Recognition of a Pseudomonas Ig-like domain by a minibinder

A loop leucine, met by both a lysine and a tryptophan of the starting binder, was the landmark of the site on this target, an Ig-like domain-containing protein from Pseudomonas. Every structure and binding effect described here was computed, not measured.

Target sequence: MEKLMKTEALGSPSVPTAEQDGLVPTSELENDLMITFDVPDFVKTGDSYQLLLNNREVGPSQRFPIPDPETSAKVTAHIPKNEFVGDGMYEIAYRYITYPGGNIADSKPALIHVDRTKPGATLLAPLIFPTATFGDQLVGLLPGYSGMEPGDIIQTLLNGVAGPAHQVQADELTLRPIEIPFSREHLQAHAAETVSIEYVVTDRAGNVSITSLPAMVSLKL

Starting binder sequence: MEVEVVDLEQMIKWFKEYLKQFIKDIKELLKVPDGEEEIKIKFRQFIGVVIAFLIYLEAYRKRKQ

Computed backbone of the complex, before any changes:
Amino acid sequence: MEKLMKTEALGSPSVPTAEQDGLVPTSELENDLMITFDVPDFVKTGDSYQLLLNNREVGPSQRFPIPDPETSAKVTAHIPKNEFVGDGMYEIAYRYITYPGGNIADSKPALIHVDRTKPGATLLAPLIFPTATFGDQLVGLLPGYSGMEPGDIIQTLLNGVAGPAHQVQADELTLRPIEIPFSREHLQAHAAETVSIEYVVTDRAGNVSITSLPAMVSLKL
Amino acid sequence: MEVEVVDLEQMIKWFKEYLKQFIKDIKELLKVPDGEEEIKIKFRQFIGVVIAFLIYLEAYRKRKQ
């Protein structure tokens, strides 16, 4: 055999817990990462596979399962969670190994993204209120924070209790700060005298920021 | 009803931290082959942060006079 002709058909594995763009939620990284791939049609008894992470072998080689003639066989395998130490892109692939010849061919990689970095730096700005007084509605300006991305959830806290929430949109990555309105009625429901307005940000990966600096609102008329 | 203005020293501290991270992010994006569009987005966001800080400074000035 001059060449293993079917090795060029080795498609990338699937990572079921990853989002469409490859992002893996941080909660899923508390477990070994599950991957799946089809057993190639040309696999013969004794052939094996070896998982690759960033082009390096992970764990031992394993024999391919014997296919059921009526269904396509799949491999379900796991990459140890300890392999995903840092933020960044990871390439996941498998190496096909022939028996008894030991010839190898690598699959196309699946790309995943690990992101454990909390939104915001060590501080989040308070909501900015341009005017000192307000009538029926108070509007706070939320300045950009480090790592602001579409899909971030900004959850306000009114004296520690959940207030309005805002999901960052792609078109809000602009020159203008995000506006968060608070009705007078809603603020008055939380206290007779003062409301401390704070917020926290949760990104798509599930990382939660520190709580913002507070802004204090007096409800005295 | 009224809103207390946040302390100026705290806002300056926050702005310094934002700027440090902004510079770091730009440096990292300069290493990426397709980073040019993201750099433009980051600069638009930075200008927005400056505008928000100027709005804060005007509010601070009015309340301290």
């Amino acid at each position: 055999m001059e060449k293993l002709m079917k090795t060029e058909a080795l498609g990338s594995p699937s990572v079921p817990t990853a989002e469409q763009d490859g992002l893996v939620p941080t909660s899923e990284l508390e477990n070994d990462l599950m991957i799946t791939f089809d057993v190639p049609d040309f696999v013969k008894t004794g052939d094996s596979y070896q998982l690759l992470l960033n082009n390096r072998e992970v764990g031992p080689s394993q024999r391919f399962p014997i296919p059921d003639p009526e269904t396509s066989a799949k491999v379900t395998a796991h990459i140890p969670k300890n392999e995903f130490v840092g933020d960044g892109m990871y390439e996941i692939a498998y190496r096909y190994i022939t028996y008894p010849g030991g010839n190898i061919a690598d699959s196309k990689p699946a790309l995943i993204h690990v992101d454990r970095t909390k939104p915001g730096a060590t501080l989040l700005a308070p909501l900015i209120f341009p005017t000192a007084t307000f009538g029926d509605q108070l509007v706070g300006l939320l300045p950009g924070y480090s790592g602001m991305e579409p899909g971030d959830i900004i959850q306000t806290l009114l004296n520690g209790v959940a207030g309005p929430a805002h999901q960052v949109q792609a078109d809000e990555l602009t020159l203008r700060p995000i506006e968060i309105p608070f009705s007078r009625e809603h603020l008055q429901a939380h206290a007779a005298e003062t409301v401390s307005i704070e917020y926290v940000v949760t990104d798509r990966a599930g990382n939660v920021s520190i709580t913002s600096l507070p802004a204090m609102v007096s409800l005295k008329l | 009803m009224e809103v207390e203005v946040v302390d100026l020293e705290q806002m300056i501290k926050w702005f310094k931290e934002y700027l440090k991270q902004f510079i770091k992010d730009i440096k990292e994006l300069l290493k990426v082959p397709d980073g040019e569009e993201e750099i433009k987005i980051k600069f638009r966001q930075f200008i927005g942060v400056v505008i928000a800080f100027l709005i804060y400074l005007e509010a601070y000035r009015k309340r301290k006079q």

That leucine was L123. The binder had 65 residues, so all higher numbers belong to the target. Its N-terminal loop paired, backbone to backbone, with target A132, M216 and S218. Its first helix set K13 and W14 against L123, while its second ran from target L173 and L175 past G144 to P130. Each mutant was made from the running best, initially the starting binder, and compared with it.

1. The predicted effect of M1Q/I55S, written here as M1→Q/I55→S, on binding was strongly negative. Binder M1 had rested against target F134, R184, Q188 and L219, and I55, in the second helix, against P130 and L141. The mutant could not be placed reliably on the target. Both edits put polar groups where nonpolar side chains had packed, a plausible cost, but their shares could not be separated. Neither was kept.

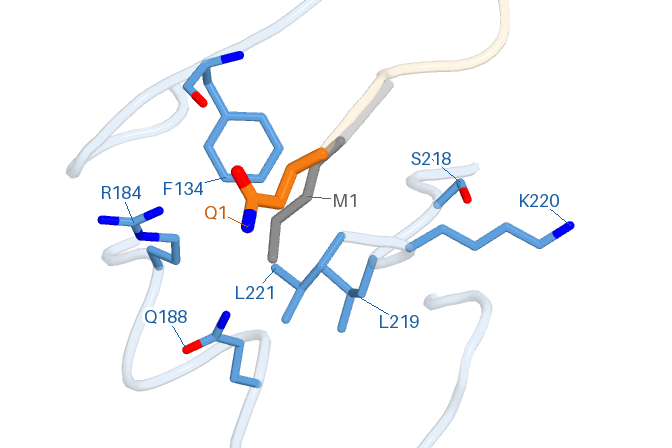
M1→Q near target F134, R184, Q188 and L219, with the old side chain in gray, the new one in orange and target residues in blue. Dashes in these pictures mark polar contacts in a single prediction; some don't hold up in repeat predictions, and the text doesn't count them.

2. Following G48→S, modelled binding to the target was reduced. This glycine in the binder's second helix had only grazed target T174 and L175. Serine also brushed G144, R176 and P177, while binder V49 gained packing on P143, and I51 on L175 and P177. The added contacts did not explain the loss, although a hydroxyl may have been awkward to accommodate so close to the target. Glycine stayed.

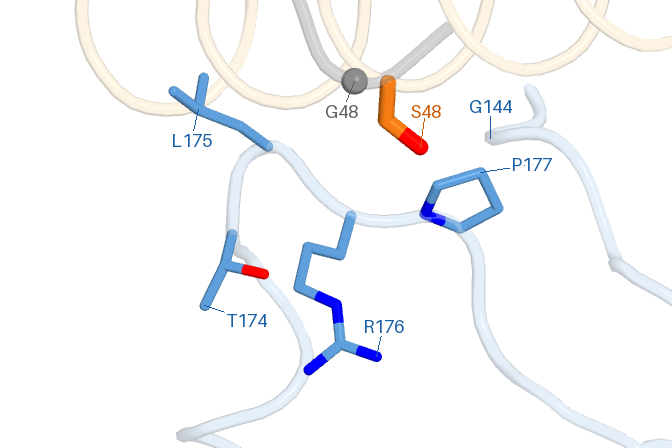
G48→S beside target G144, T174, L175, R176 and P177.

3. After Y18→N, the computed affinity for the target was lower. Y18, in the binder's first helix, had lain against target Y145, and with asparagine no dependable bound arrangement emerged. A short polar amide presumably could not replace the reach and broad surface of the phenolic ring, and the edit was dropped.

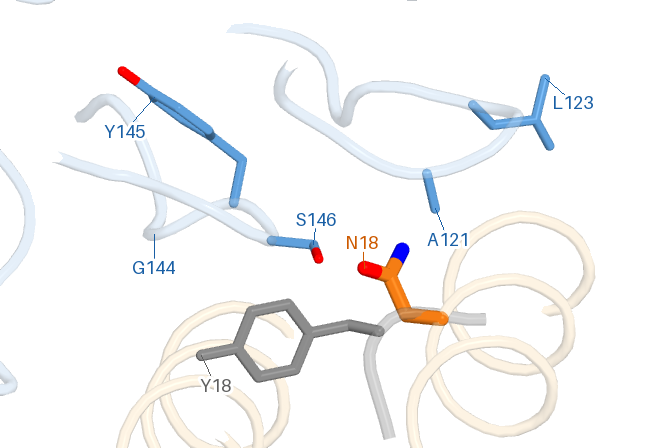
Y18→N with target A121, L123, G144, Y145 and S146.

4. The effect of Q21→K/R63→Y on binding was computed to be negative. Binder Q21, in the first helix, had touched target S146. R63, near the end of the second, had hydrogen-bonded to the backbone of F129 and T131 and leaned on A132. The mutant's position on the target was uncertain. Tyrosine cannot reproduce arginine's array of hydrogen-bond donors, but the new charge at position 21 might equally have mattered. Both edits were discarded.

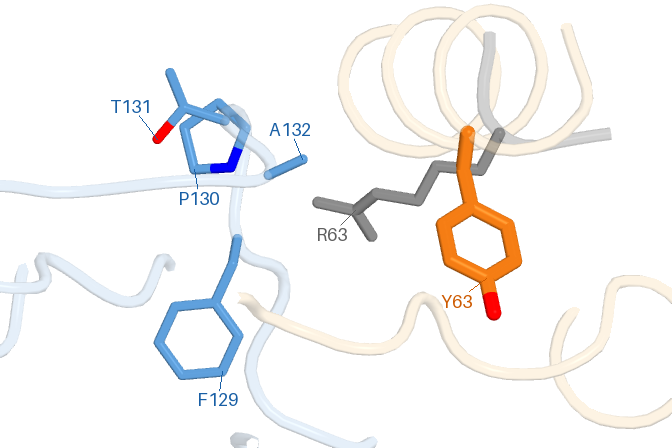
R63→Y alongside target F129, P130, T131 and A132.

5. Following A59→S, predicted binding was essentially unaltered. Alanine, in the binder's second helix, had made only glancing contact with target F129 and P130. Serine settled against P130, and in the first helix E17 gained contact with target L123 and Q21 with A121. These additions apparently amounted to little, and the starting binder remained the running best.

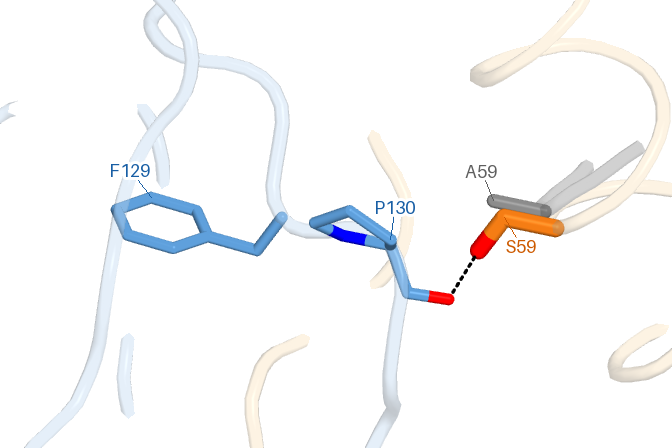
A59→S next to target F129 and P130.

6. After M1→G, the expected affinity for the target was higher. The binder's first residue gave up its packing against target F134, R184, Q188 and L219 and instead formed a backbone-to-backbone hydrogen bond with F134. Binder V3 also came to rest on F134, and Q21 on A121. Glycine's flexibility probably let the terminus adopt a main-chain pairing worth more than the methionine's contacts. This mutant became the running best.

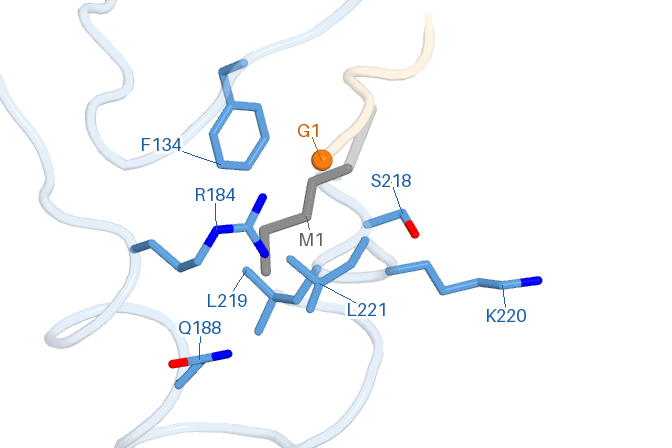
M1→G among target F134, R184, Q188 and L219.

7. The modelled effect of I47→Y on binding was neutral. Tyrosine lay against target L175, as isoleucine had from this position in the second helix, while binder Q10 lost its contact with L213. A leucine can pack against either an aliphatic or an aromatic partner, and the larger ring seemed to offer no net advantage. Isoleucine was retained.

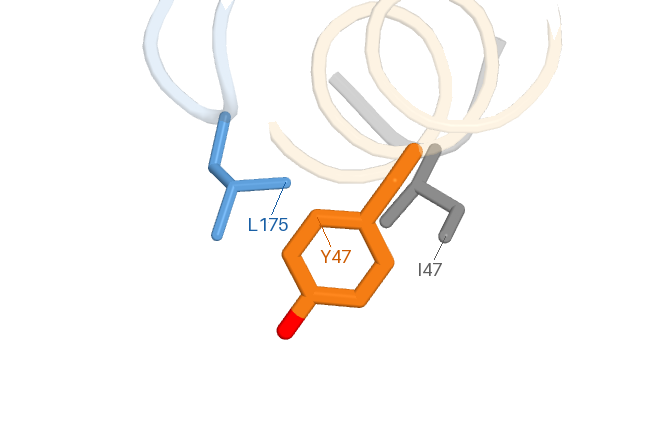
I47→Y beside target L175.

8. Following E17→M, computed binding was sharply reduced. In the running best, E17 of the first helix had hydrogen-bonded to target T122 and lain along L123. Methionine lost the bond and scarcely reached L123, and binder Q21 parted from A121, although V3 gained V217. This edge of the site appeared to suit a side chain with both a packing stem and a polar tip, and glutamate stayed.

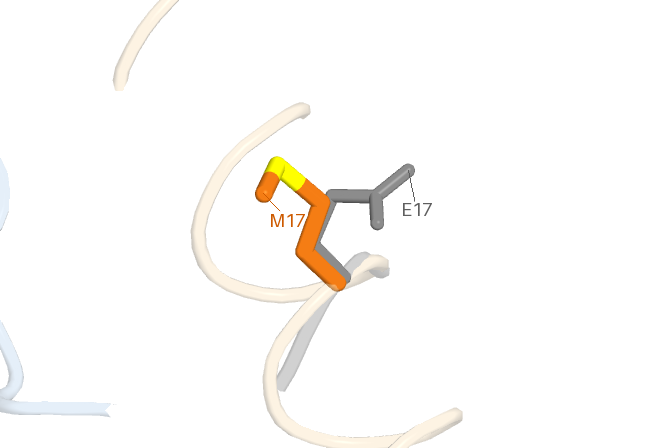
E17→M, with the old binder laid onto the new pose.

9. After E2→K/V49→T, the predicted affinity was higher. In the binder's N-terminal loop, K2 kept the main-chain hydrogen bond to target S218. In the second helix, T49 preserved valine's packing on G144 and added a hydrogen bond to that residue's backbone. Binder Y18 also gained contact with G144, though the E17 bond to T122 and the Q21 contact with A121 lapsed. Threonine's hydroxyl, on a valine-like frame, offered a likely explanation, but the charge reversal at position 2 could also have contributed. Both edits entered the running best.

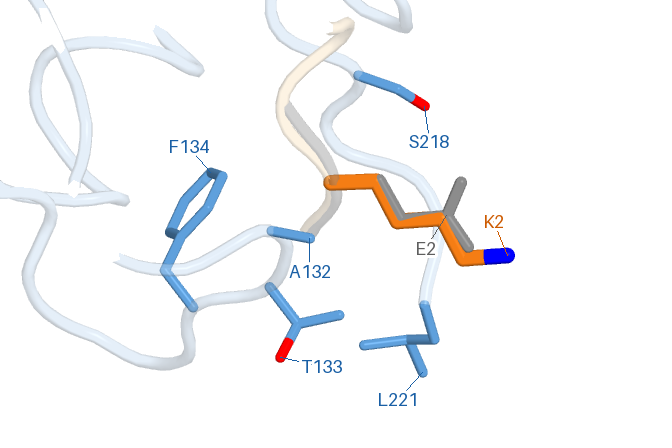
E2→K with target A132, T133, F134, S218 and L221.

10. The expected effect of E4→L/A52→R on binding was severely negative. E4, in the binder's N-terminal loop, had paired with the backbone of target M216 and packed against it, while A52, in the second helix, had just skimmed I128 and P177. No trustworthy complex was obtained for the mutant. A long, charged arginine may have fitted poorly among those nonpolar residues, though the loss of E4 could not be excluded as a cause. Neither edit was carried forward.

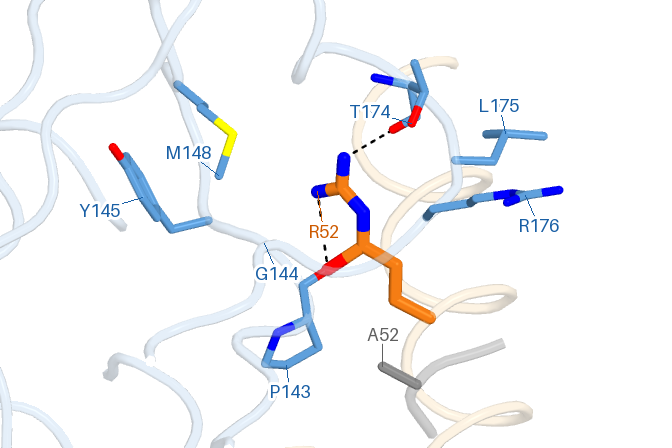
A52→R near target P143, G144, Y145, M148 and L175.

11. Following Y18→F, binding was predicted to be reduced. The binder's tyrosine had packed against target G144 and Y145, whereas phenylalanine hardly met either, and renewed contact between binder Q21 and A121 did not compensate. Because only the hydroxyl had been removed, that group may have helped to seat the ring, although no hydrogen bond from it to the target was seen. Tyrosine stayed.

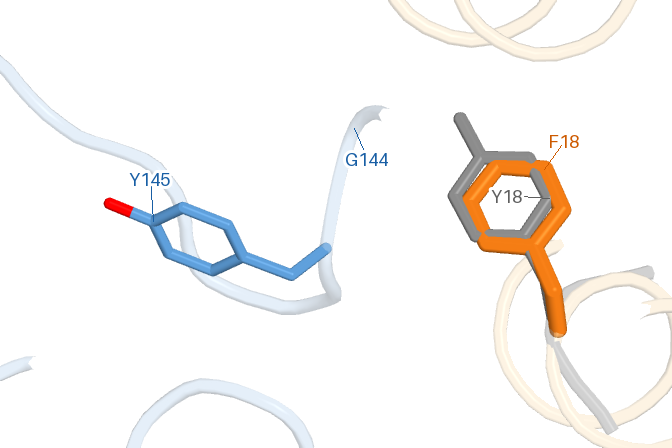
Y18→F beside target G144 and Y145.

12. After Y18→M/I55→Y, the modelled affinity was much lower. Both new side chains kept their predecessors' target partners, G144 and Y145 for M18, and P130 and L141 for Y55. Elsewhere, binder W14 lost L124, and R63 gained a hydrogen bond to the backbone of T131. Such modest shifts did not account for so large a decline, and neither edit could be singled out. The pair was rejected.

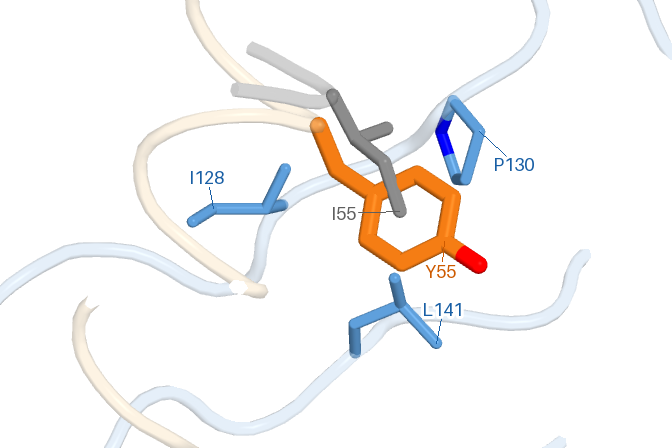
I55→Y with target I128, P130 and L141.

13. The computed effect of Y18→Q on binding was strongly negative. Glutamine hydrogen-bonded to the backbone of target L123 but gave up the packing on G144 and Y145. Both binder helices lost contacts, M11 with I128, Q21 with S146 and I41 with L173, although V3 gained V217 and R63 bonded to T131. The new polar link seemed a poor exchange for the ring's support of the wider interface, and it was not kept.

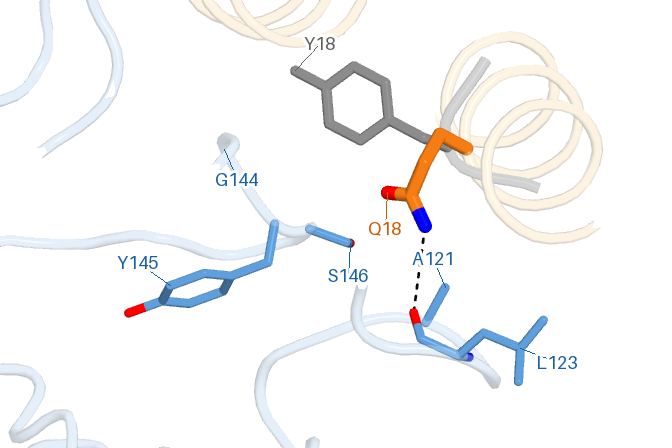
Y18→Q among target A121, L123, G144, Y145 and S146.

14. Following K2→F/I55→V, expected binding was about the same. Binder F2 retained the backbone bond to target S218 and spread over T133, K220 and L221, while G1 gained a main-chain bond to K220. V55 still met P130 and L141 and also touched I128. The extra contacts brought no clear benefit, either because both edits were tolerated or because their effects cancelled. The running best was unchanged.

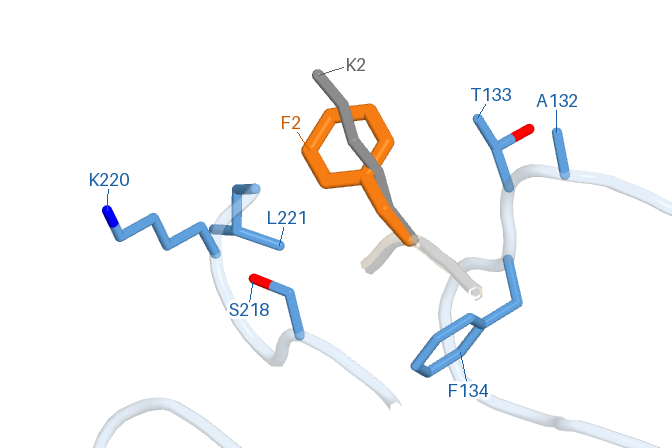
K2→F near target T133, S218, K220 and L221.

15. After Y18→V, the predicted affinity was far lower. Where tyrosine had reached target G144 and Y145, valine made no lasting contact, and new packing of binder A52 on P177 did not make up for it. Valine is short and beta-branched, so it probably failed to span the gap from the first helix. Hydrophobic character alone appeared insufficient, and Y18 was retained.

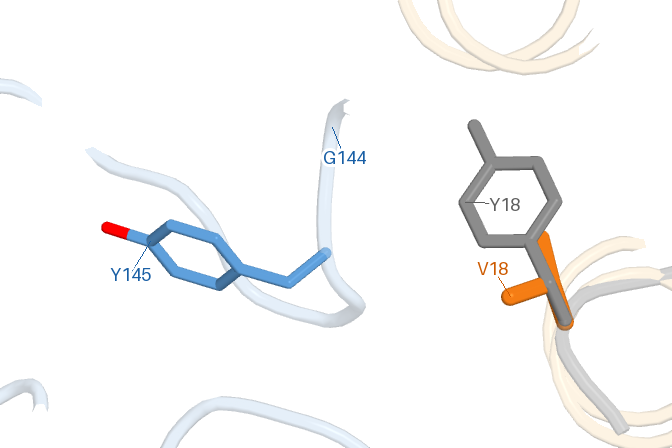
Y18→V next to target G144 and Y145.

16. The effect of A59→Q on modelled binding was positive. Alanine had made no persistent contact in the running best, but glutamine lay along target P130 and T131 and hydrogen-bonded to the backbone of P130. Binder V3 gained packing on A132, E17 recovered its bond to T122, and Q21 returned to A121. Glutamine's length probably delivered a donor to backbone that the shorter serine had not bonded. The edit joined the running best.

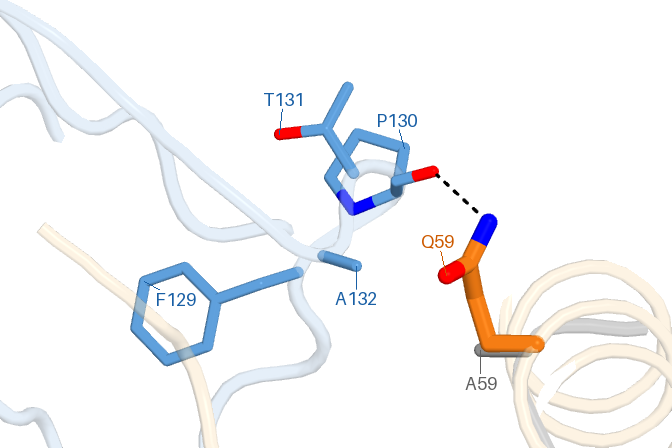
A59→Q alongside target F129, P130, T131 and A132.

17. Following Y18→F/A52→I, computed binding was reduced. Binder F18 touched target Y145 as well as G144, and I52 packed against I128, L141, P143 and P177, where alanine had made only faint contact. T49 added packing on G144 and Q59 a bond to the F129 backbone, but Q21 lost A121, D25 its hydrogen bond to S146, and Q45 its contact with M148. Since Y18→F had been unfavorable alone, the decline could not be assigned to isoleucine. Neither edit was kept.

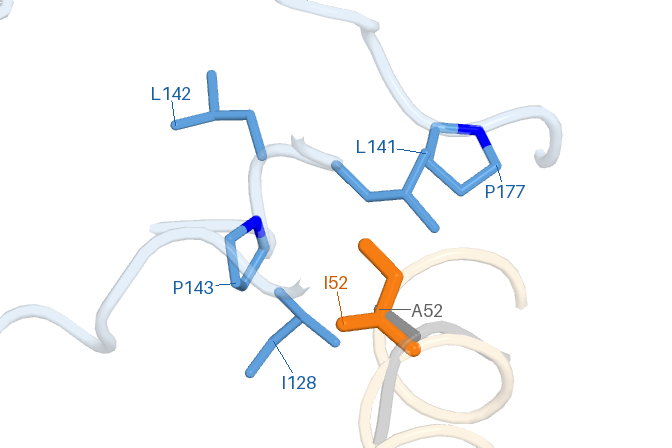
A52→I among target I128, L141, P143 and P177.

The best design overall was mutant 16, which carried M1→G/E2→K/V49→T/A59→Q. It was predicted to bind far better than the starting binder, and its interface was modelled with confidence.

Final binder sequence: GKVEVVDLEQMIKWFKEYLKQFIKDIKELLKVPDGEEEIKIKFRQFIGTVIAFLIYLEQYRKRKQ

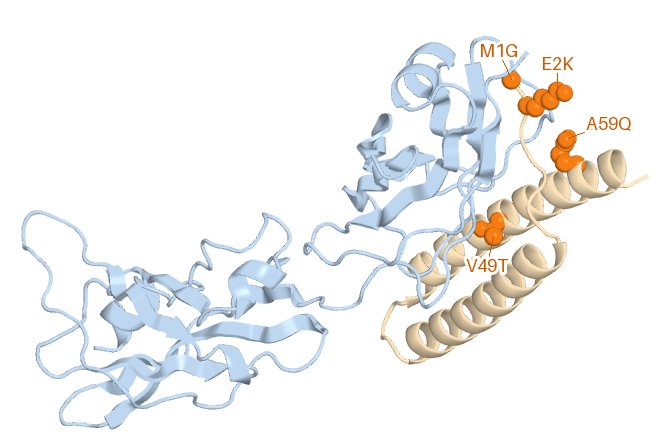
The whole final complex, with the target in pale blue, the binder in pale orange and side chains that differ from the start as orange spheres.

For this target, the predictions favored nonpolar packing combined with hydrogen bonds to the target's backbone. The binder's first four residues paired with target F134, S218, A132 and M216, and glycine was preferred to methionine at position 1. Binder V6, M11, W14 and Y56 covered the target loop from L123 to I128, though these positions were never varied. Isoleucine or tyrosine served at position 47, and an aliphatic residue at 55. Polar side chains that reached backbone featured in the favored designs: glutamine at 59, beneficial alone, and threonine at 49, tested only together with K2. In the first helix, the predictions favored glutamate over methionine at 17 and tyrosine over every alternative tried at 18.

The edits to avoid, by the same predictions, were those replacements at 17 and 18, and serine in place of G48. Arginine at 52, serine or tyrosine at 55 and the loss of R63 also warranted caution, although each was seen only alongside another edit. Added contacts were no guarantee of better predicted binding.